Client: The target is antibiotic biosynthesis monooxygenase from an Acidimicrobiaceae bacterium.

Target sequence: MLIVAGTINVDPADVPLLRAAAALMMAATHQEPGNIEYVFSVSVADPGNVQIFEIWESADDLEKHFTLPHMATFQSTLKELTITGRALHRYEVASSEPM

Starting antibody Fv, numbered sequentially along each chain: VH: QVQLQQSGAELVKPGASVKISCKASGVDLKKLILNWVKQRPGKGLEWIGQILLSEGATNYNGKFKGKATLTADKSSSTAYMQLSSLSSEDSAVYFCARIVDYESKDNDDYWGQGTSVTVSS VL: DIQMTQTTSSLSASLGDRVTISCRASQDISNYLNWYQQKPDGTVKLLIYYTNKLYSGVPSRFSGSGSGTDYSLTISNLEQEDIATYFCQQLKSYPFTFGGGTKLEIK

Predicted starting complex, target first:
Amino acid sequence: MLIVAGTINVDPADVPLLRAAAALMMAATHQEPGNIEYVFSVSVADPGNVQIFEIWESADDLEKHFTLPHMATFQSTLKELTITGRALHRYEVASSEPM
Amino acid sequence: QVQLQQSGAELVKPGASVKISCKASGVDLKKLILNWVKQRPGKGLEWIGQILLSEGATNYNGKFKGKATLTADKSSSTAYMQLSSLSSEDSAVYFCARIVDYESKDNDDYWGQGTSVTVSS
Amino acid sequence: DIQMTQTTSSLSASLGDRVTISCRASQDISNYLNWYQQKPDGTVKLLIYYTNKLYSGVPSRFSGSGSGTDYSLTISNLEQEDIATYFCQQLKSYPFTFGGGTKLEIK
């Protein structure tokens, strides 16, 4: 089980374009068998700060995700945005328990 | 099961616009991506684009940008395609479809019955 | 755009025959390929997805194979109900292009 989490920072004026592209990306990614969670969220404190949170069953599932057509379309949209920062990390989950 | 019901045949004049509909039922609309496909008589199939019904987000075949406009009405579970500046090349049957993506959790594939558009002078 | 080519536009065969319909991509599509059947009444149905996975309710006499750029649909023990046009579609890269179709007739 893997978590991918972090942020991208975009010009706030580009958030509407990012939101439209992210909606298609999330809907398609949720259909991937190995996807457990895939969420883009806009920070209430900083509308140019976009939080990314993903949970994958395996590294192979995440690797396949990068080859799919909705990823290519999303990457094409990202090229049109003014991105001022990106910090994403991949975490291997040692344990997970309900609280 | 998913059902996709399309609007009826259209006879239209060159230069006009037409709007055809595709109503979805029997499926969770939140994740429904509908595809639009063109078939001219004696020709193959052409993918026009897709729309996320719940949010209205679209992705187009560049060949159809400016020709086709996809919209959605979430409250009526209906997707629309408008074709503008009609010419004889737009005479075709148009399908809406839910297309099985590679190894998706939901592998339901459904095609609407098709809508015939005839452009005549 | 990825072009999909079905070089055989029309094919004639007898009941009980084994027929193979070919589809070629202009570049690697990594097995992201569907096969569809369109009946004479215009109804379109999925037969095979991801190159070789049989869609629910489709008879096992339909099978798919291939990799890279070269793919095929095989119909074993041809039946009258198999009179249709068969299309391939790639799902690797937008736009999701189709082959030109192969019309199958029973002689």

Consultant: Every structure and binding effect here is predicted by computation, not measured.

Client: Does binding survive heavy-chain T to V at position 58 together with light-chain Y to F at position 32?

Consultant: Yes, predicted binding is about unchanged, so the starting design remains the parent. Position 58 in CDR-H2 only grazes target L24 either way. In CDR-L1, removing the hydroxyl costs a hydrogen bond to target T67, but the ring keeps target L68 and settles against T67 and P69, which may compensate.

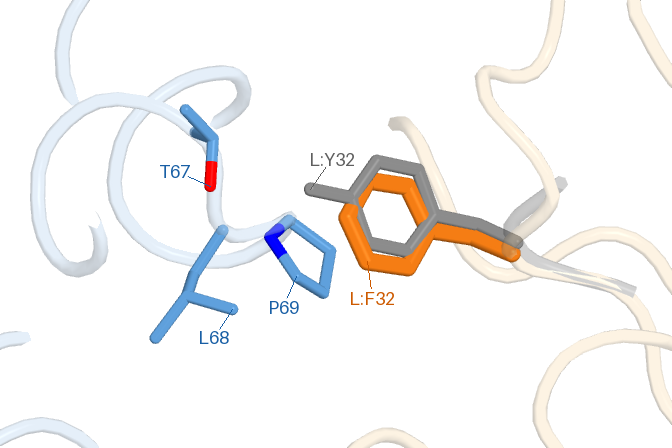
Light-chain Y to F at position 32 near target T67, L68 and P69, with the old side chain gray and overlaid on the new pose, the new one orange and the target blue. Throughout, dashed lines are the polar contacts of just the one model drawn; the discussion ignores those that don't recur across predictions.

Client: Do light-chain S to G at position 93 and Y to H at position 94 make it bind better?

Consultant: Yes, predicted binding goes up, and this becomes the parent. In CDR-L3, Y94 lay against target P69 and T73; the smaller H94 leaves P69 but hydrogen-bonds to the T73 hydroxyl. G93 brushes P69, where S93 had no lasting contact. The new bond may help, but neither replacement is tested alone.

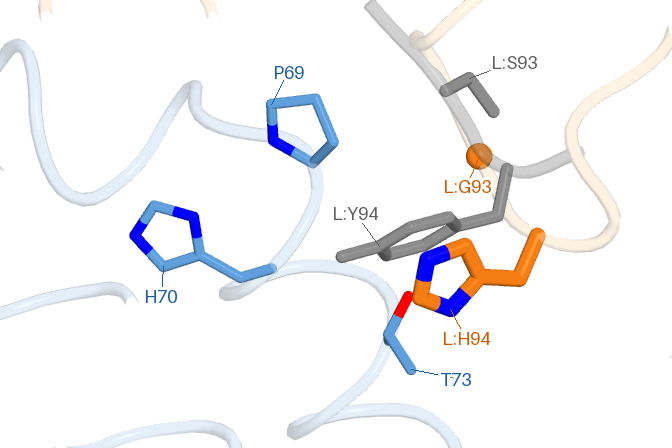
Light-chain S to G at position 93 and Y to H at position 94, near target P69, H70 and T73.

Client: Are heavy-chain L to Y at position 52 and A to F at position 57 a gain or a loss?

Consultant: Seemingly a large loss, with no reliable complex predicted. In the parent these CDR-H2 residues rest on a target helix, L52 against A23 and A27, and A57 against A20 and L24. Such small target side chains allow a close approach, probably leaving little room for aromatic rings.

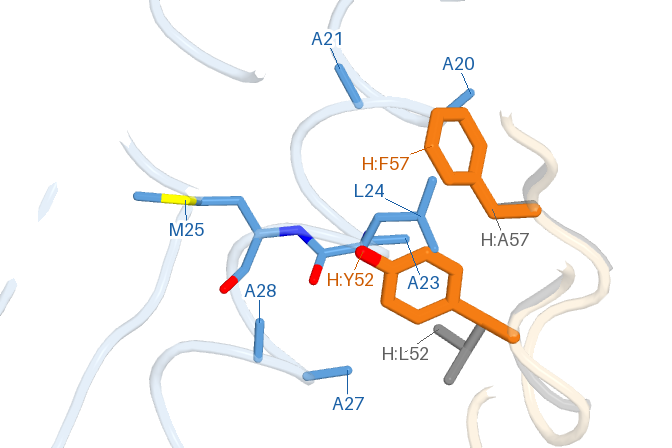
Heavy-chain L to Y at position 52 and A to F at position 57, overlaid on the parent's pose near target A20, A23, L24 and A27.

Client: How does heavy-chain I to L at position 33, plus S to I at position 104, stack up against the parent?

Consultant: Far behind in predicted binding. I33 in CDR-H1 fits against target L24 and A27, whereas L33, equal in size but differently branched, only skims L24. In CDR-H3, I104 loses the faint contact S104 had with target Q31, and heavy-chain E103 loses its salt bridge to target K64. Shape at position 33 may matter, though either replacement could be responsible.

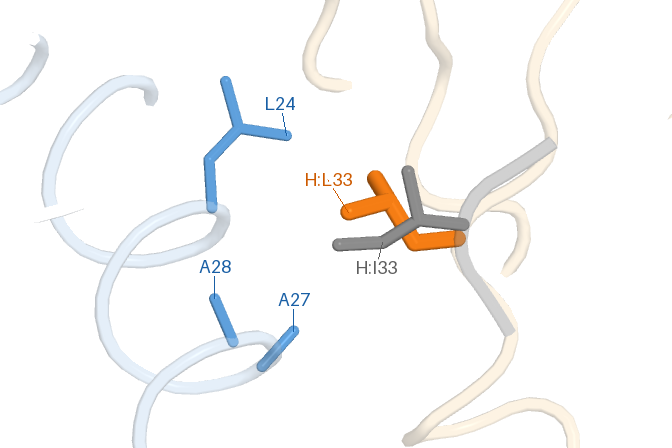
Heavy-chain I to L at position 33, near target L24, A27 and A28.

Client: Would heavy-chain A to H at position 57 improve our hit?

Consultant: No, it is a major predicted setback, and the model cannot place the antibody with confidence. This replacement stands alone, so position 57 is sensitive in itself. A methyl group suits the nonpolar spot by target A20 and L24; a ring, whether H here or F earlier, is probably too bulky.

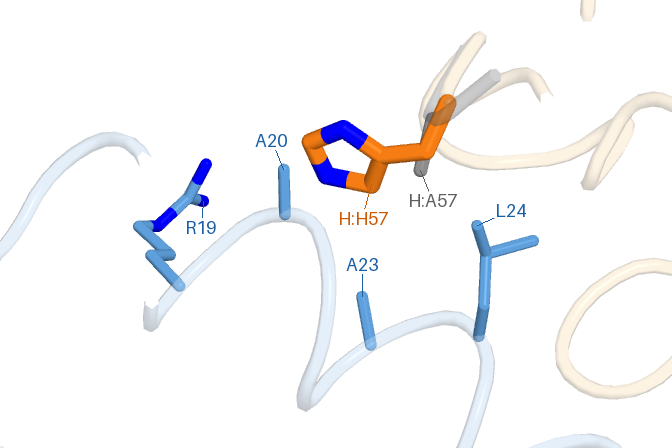
Heavy-chain A to H at position 57, near target R19, A20, A23 and L24.

Client: With heavy-chain E to S at position 103, is the complex more or less stable?

Consultant: About equally stable in the prediction, so the parent stays. This CDR-H3 residue trades its salt bridge with target K64 for contact with target L68. The charge pair seems dispensable, perhaps because water already solvates both partners well.

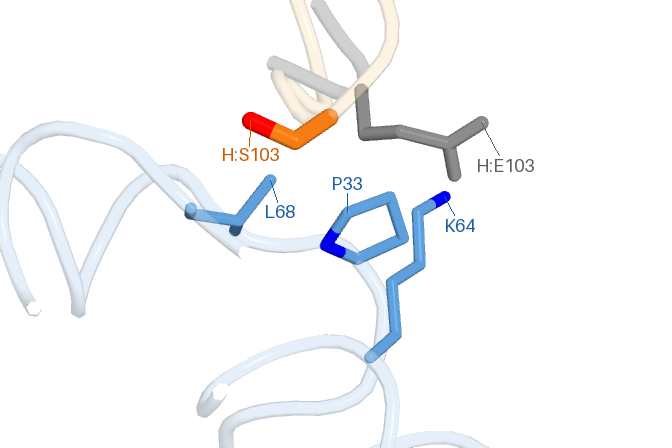
Heavy-chain E to S at position 103, near target P33, K64 and L68.

Client: Does binding survive heavy-chain L to N at position 52 with D to E at position 106?

Consultant: No, predicted binding weakens sharply, and no dependable pose emerges. N52 puts a polar amide where L52 covered the methyl groups of target A23 and A27, plausibly a poor match. D106 in CDR-H3 hydrogen-bonded to target Q31 through its backbone, which E also has, although a longer side chain could disturb the loop.

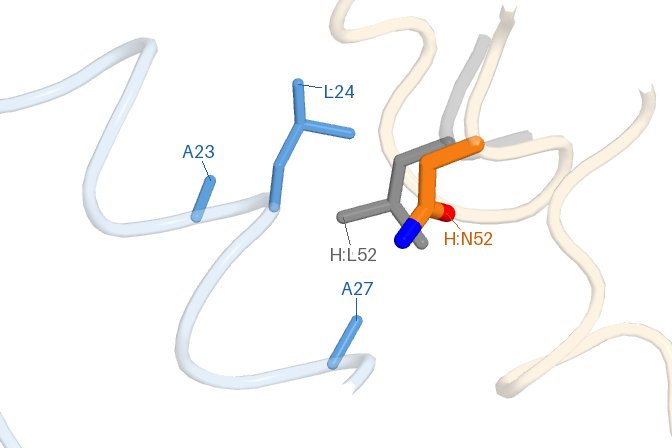
Heavy-chain L to N at position 52, near target A23, L24 and A27.

Client: Does heavy-chain Q to Y at position 50 make it bind better?

Consultant: No, predicted binding stays about the same, and we keep the parent. In CDR-H2, Y50 leans on target L24, which Q50 scarcely reached, and heavy-chain L52 gains that contact too. But heavy-chain I33 loses L24, light-chain Y32 loses target L68, and light-chain H94 loses its hydrogen bond to target T73. The changes apparently cancel.

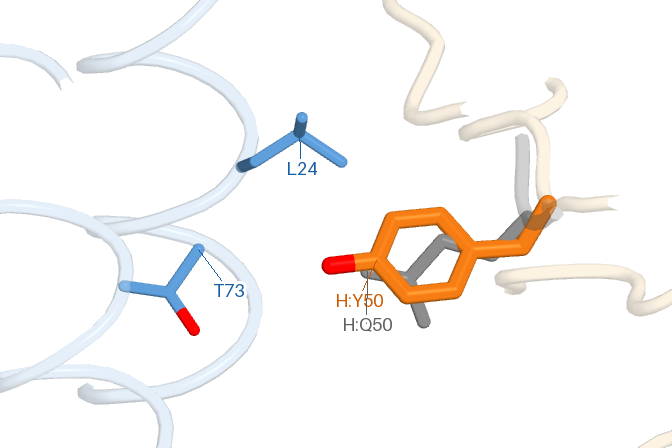
Heavy-chain Q to Y at position 50, near target L24 and T73.

Client: Is light-chain L to K at position 91 a gain or a loss?

Consultant: Seemingly a loss, going by the prediction. Either side chain at this CDR-L3 position only grazes target P69, so direct contacts explain little. Heavy-chain E103 gains target L68, while light-chain Y32 loses it and heavy-chain A57 loses target L24. The added charge may unsettle the surrounding loops.

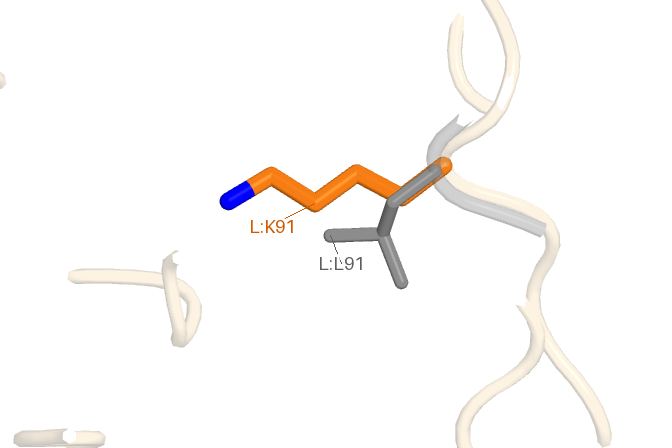
Light-chain L to K at position 91, with no target residue near enough to draw.

Client: How does heavy-chain S to N at position 104 compare with the parent?

Consultant: Roughly level in predicted binding, so it is not carried forward. N104 makes fuller contact with target Q31 than S104 did, but the salt bridge from heavy-chain E103 to target K64 disappears. Again, that bridge looks optional.

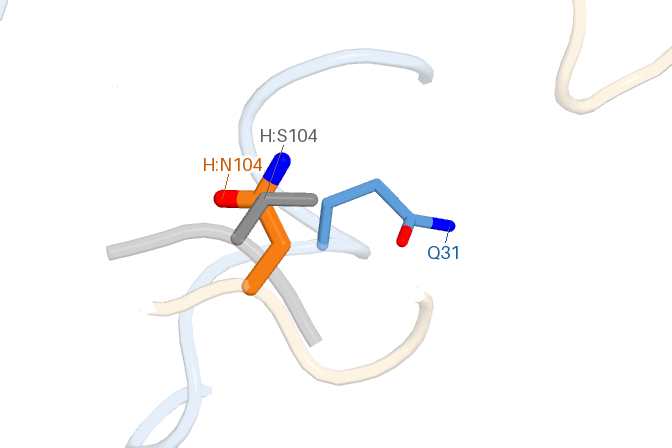
Heavy-chain S to N at position 104, beside target Q31.

Client: Would swapping the parent for heavy-chain Y to F at position 102 improve our hit?

Consultant: Yes, it is a predicted improvement and the new parent. In the outgoing parent, Y102 in CDR-H3 has no consistent target contact; F102 nestles among target Q31, E32, L68 and H70. Without a hydroxyl that needs water or a bonding partner, the ring can probably sit deeper.

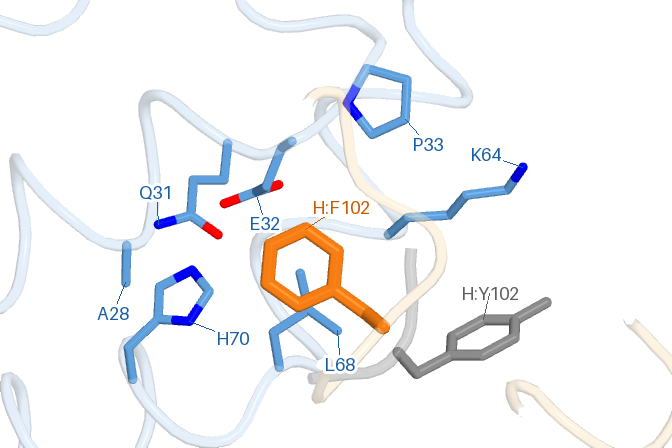
Heavy-chain Y to F at position 102, with target residues including Q31, E32, L68 and H70.

Client: Would light-chain K to H at position 92 make the complex more or less stable?

Consultant: About equally stable, as modelled, so the parent stands. K92 in CDR-L3 lightly touches target T67 and P69, and H92 brushes only P69. Little seems to depend on this side chain.

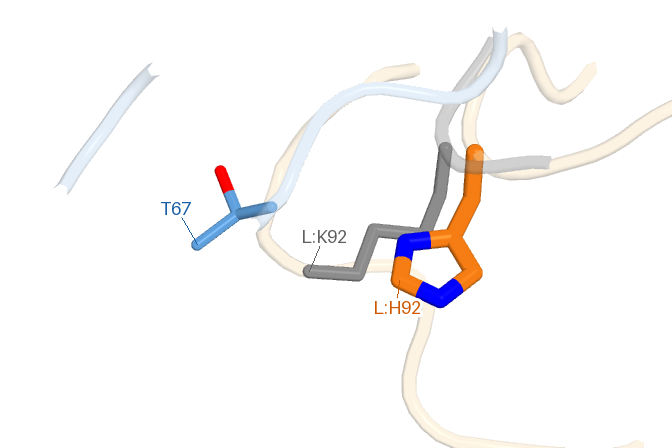
Light-chain K to H at position 92, near target T67.

Client: Does binding survive heavy-chain L to W at position 52 and S to T at position 104?

Consultant: No, predicted binding falls steeply, with no trustworthy placement. W is hydrophobic but probably too large for the space L52 fills by target A23 and A27. T104 adds a branch where S104 meets target Q31, so it may share the blame.

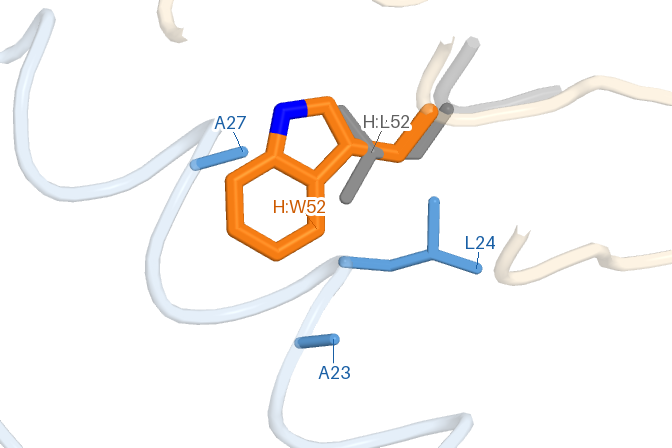
Heavy-chain L to W at position 52, near target A23, L24 and A27.

Client: Do heavy-chain I to D at position 33 and L to D at position 52 make it bind better?

Consultant: No, it is predicted to bind far worse, and its position on the target is uncertain. In the parent, I33 covers target L24, A27 and A28, and L52 covers target A23 and A27. Carboxylates there would likely shed water without finding compensating partners.

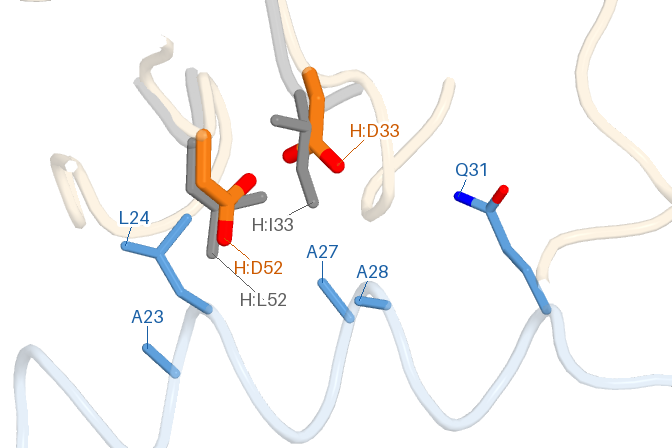
Heavy-chain I to D at position 33 and L to D at position 52, overlaid on the parent's pose near target A23, L24, A27, A28 and Q31.

Client: Are heavy-chain K to R at position 31 and light-chain L to W at position 91 a gain or a loss?

Consultant: Seemingly a gain in predicted binding, and both carry forward. In CDR-H1, K31 only skimmed target Q31, while R31 lies against target A27 and H30 and hydrogen-bonds to H30, as suits its flat guanidinium group. W91 lightly touches target L68 as well as P69. Light-chain Y32 gains packing against target T67, and heavy-chain E55 loses target A23. The credit cannot be divided between the replacements.

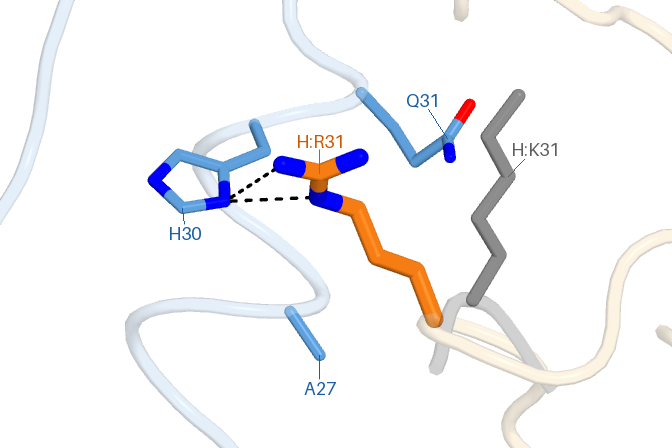
Heavy-chain K to R at position 31, near target A27, H30 and Q31.

Client: How does heavy-chain D to M at position 101 stack up against the parent?

Consultant: Far ahead in predicted binding, so it is kept. D101 in CDR-H3 hardly reached target P69; M101 rests against target Q31 and H70. Neighbouring F102 shifts from those residues to target P33 and K64, heavy-chain S104 leaves Q31, and heavy-chain E55 regains target A23. A flexible, uncharged side chain probably fills this space at less cost than a carboxylate.

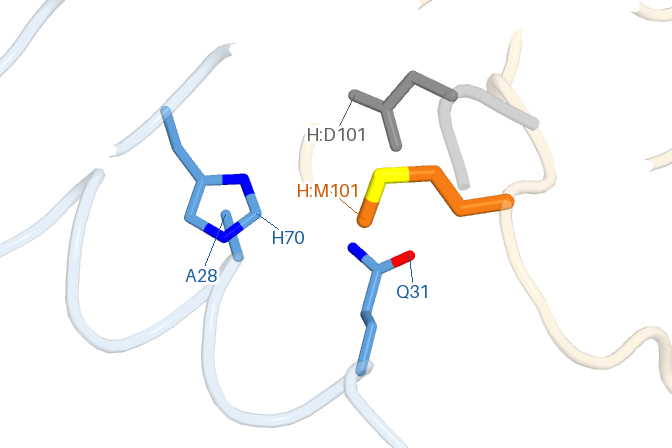
Heavy-chain D to M at position 101, near target A28, Q31 and H70.

Client: Which design is best overall?

Consultant: That last one, with a confidently modelled interface and predicted binding far better than the start. It carries heavy-chain R31, M101 and F102, and light-chain W91, G93 and H94.

Final sequence: VH: QVQLQQSGAELVKPGASVKISCKASGVDLKRLILNWVKQRPGKGLEWIGQILLSEGATNYNGKFKGKATLTADKSSSTAYMQLSSLSSEDSAVYFCARIVMFESKDNDDYWGQGTSVTVSS VL: DIQMTQTTSSLSASLGDRVTISCRASQDISNYLNWYQQKPDGTVKLLIYYTNKLYSGVPSRFSGSGSGTDYSLTISNLEQEDIATYFCQQWKGHPFTFGGGTKLEIK

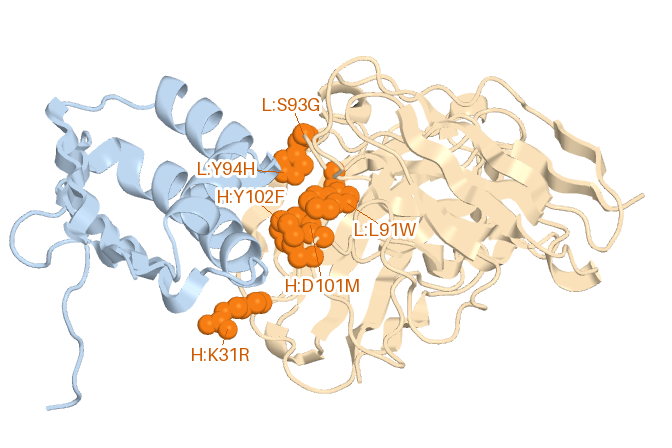
The whole final complex, target pale blue and binder pale orange, with side chains that differ from the start as orange spheres.

Client: What does this target want from a binder?

Consultant: The predictions favor a snug nonpolar fit along the target helix from A20 to A28, supplied by heavy-chain I33, L52 and a small A57. They most clearly favor hydrophobic CDR-H3 side chains: M101 against target Q31 and H70, and F102 against target E32, P33, K64 and L68. Around these, the best design hydrogen-bonds through heavy-chain R31 to target H30, and through light-chain Y32 and K92 to target T67, Y50 to K64 and H94 to T73, while light-chain F96 rests on target P69. Not all such polar contacts are needed, and the heavy-chain E103 salt bridge appears expendable.

The predictions argue against rings at heavy-chain position 57 and K at light-chain position 91. They also discourage bulkier or polar residues at heavy-chain position 52, and a change of shape or charge at heavy-chain position 33, though those two positions are only ever changed alongside another replacement.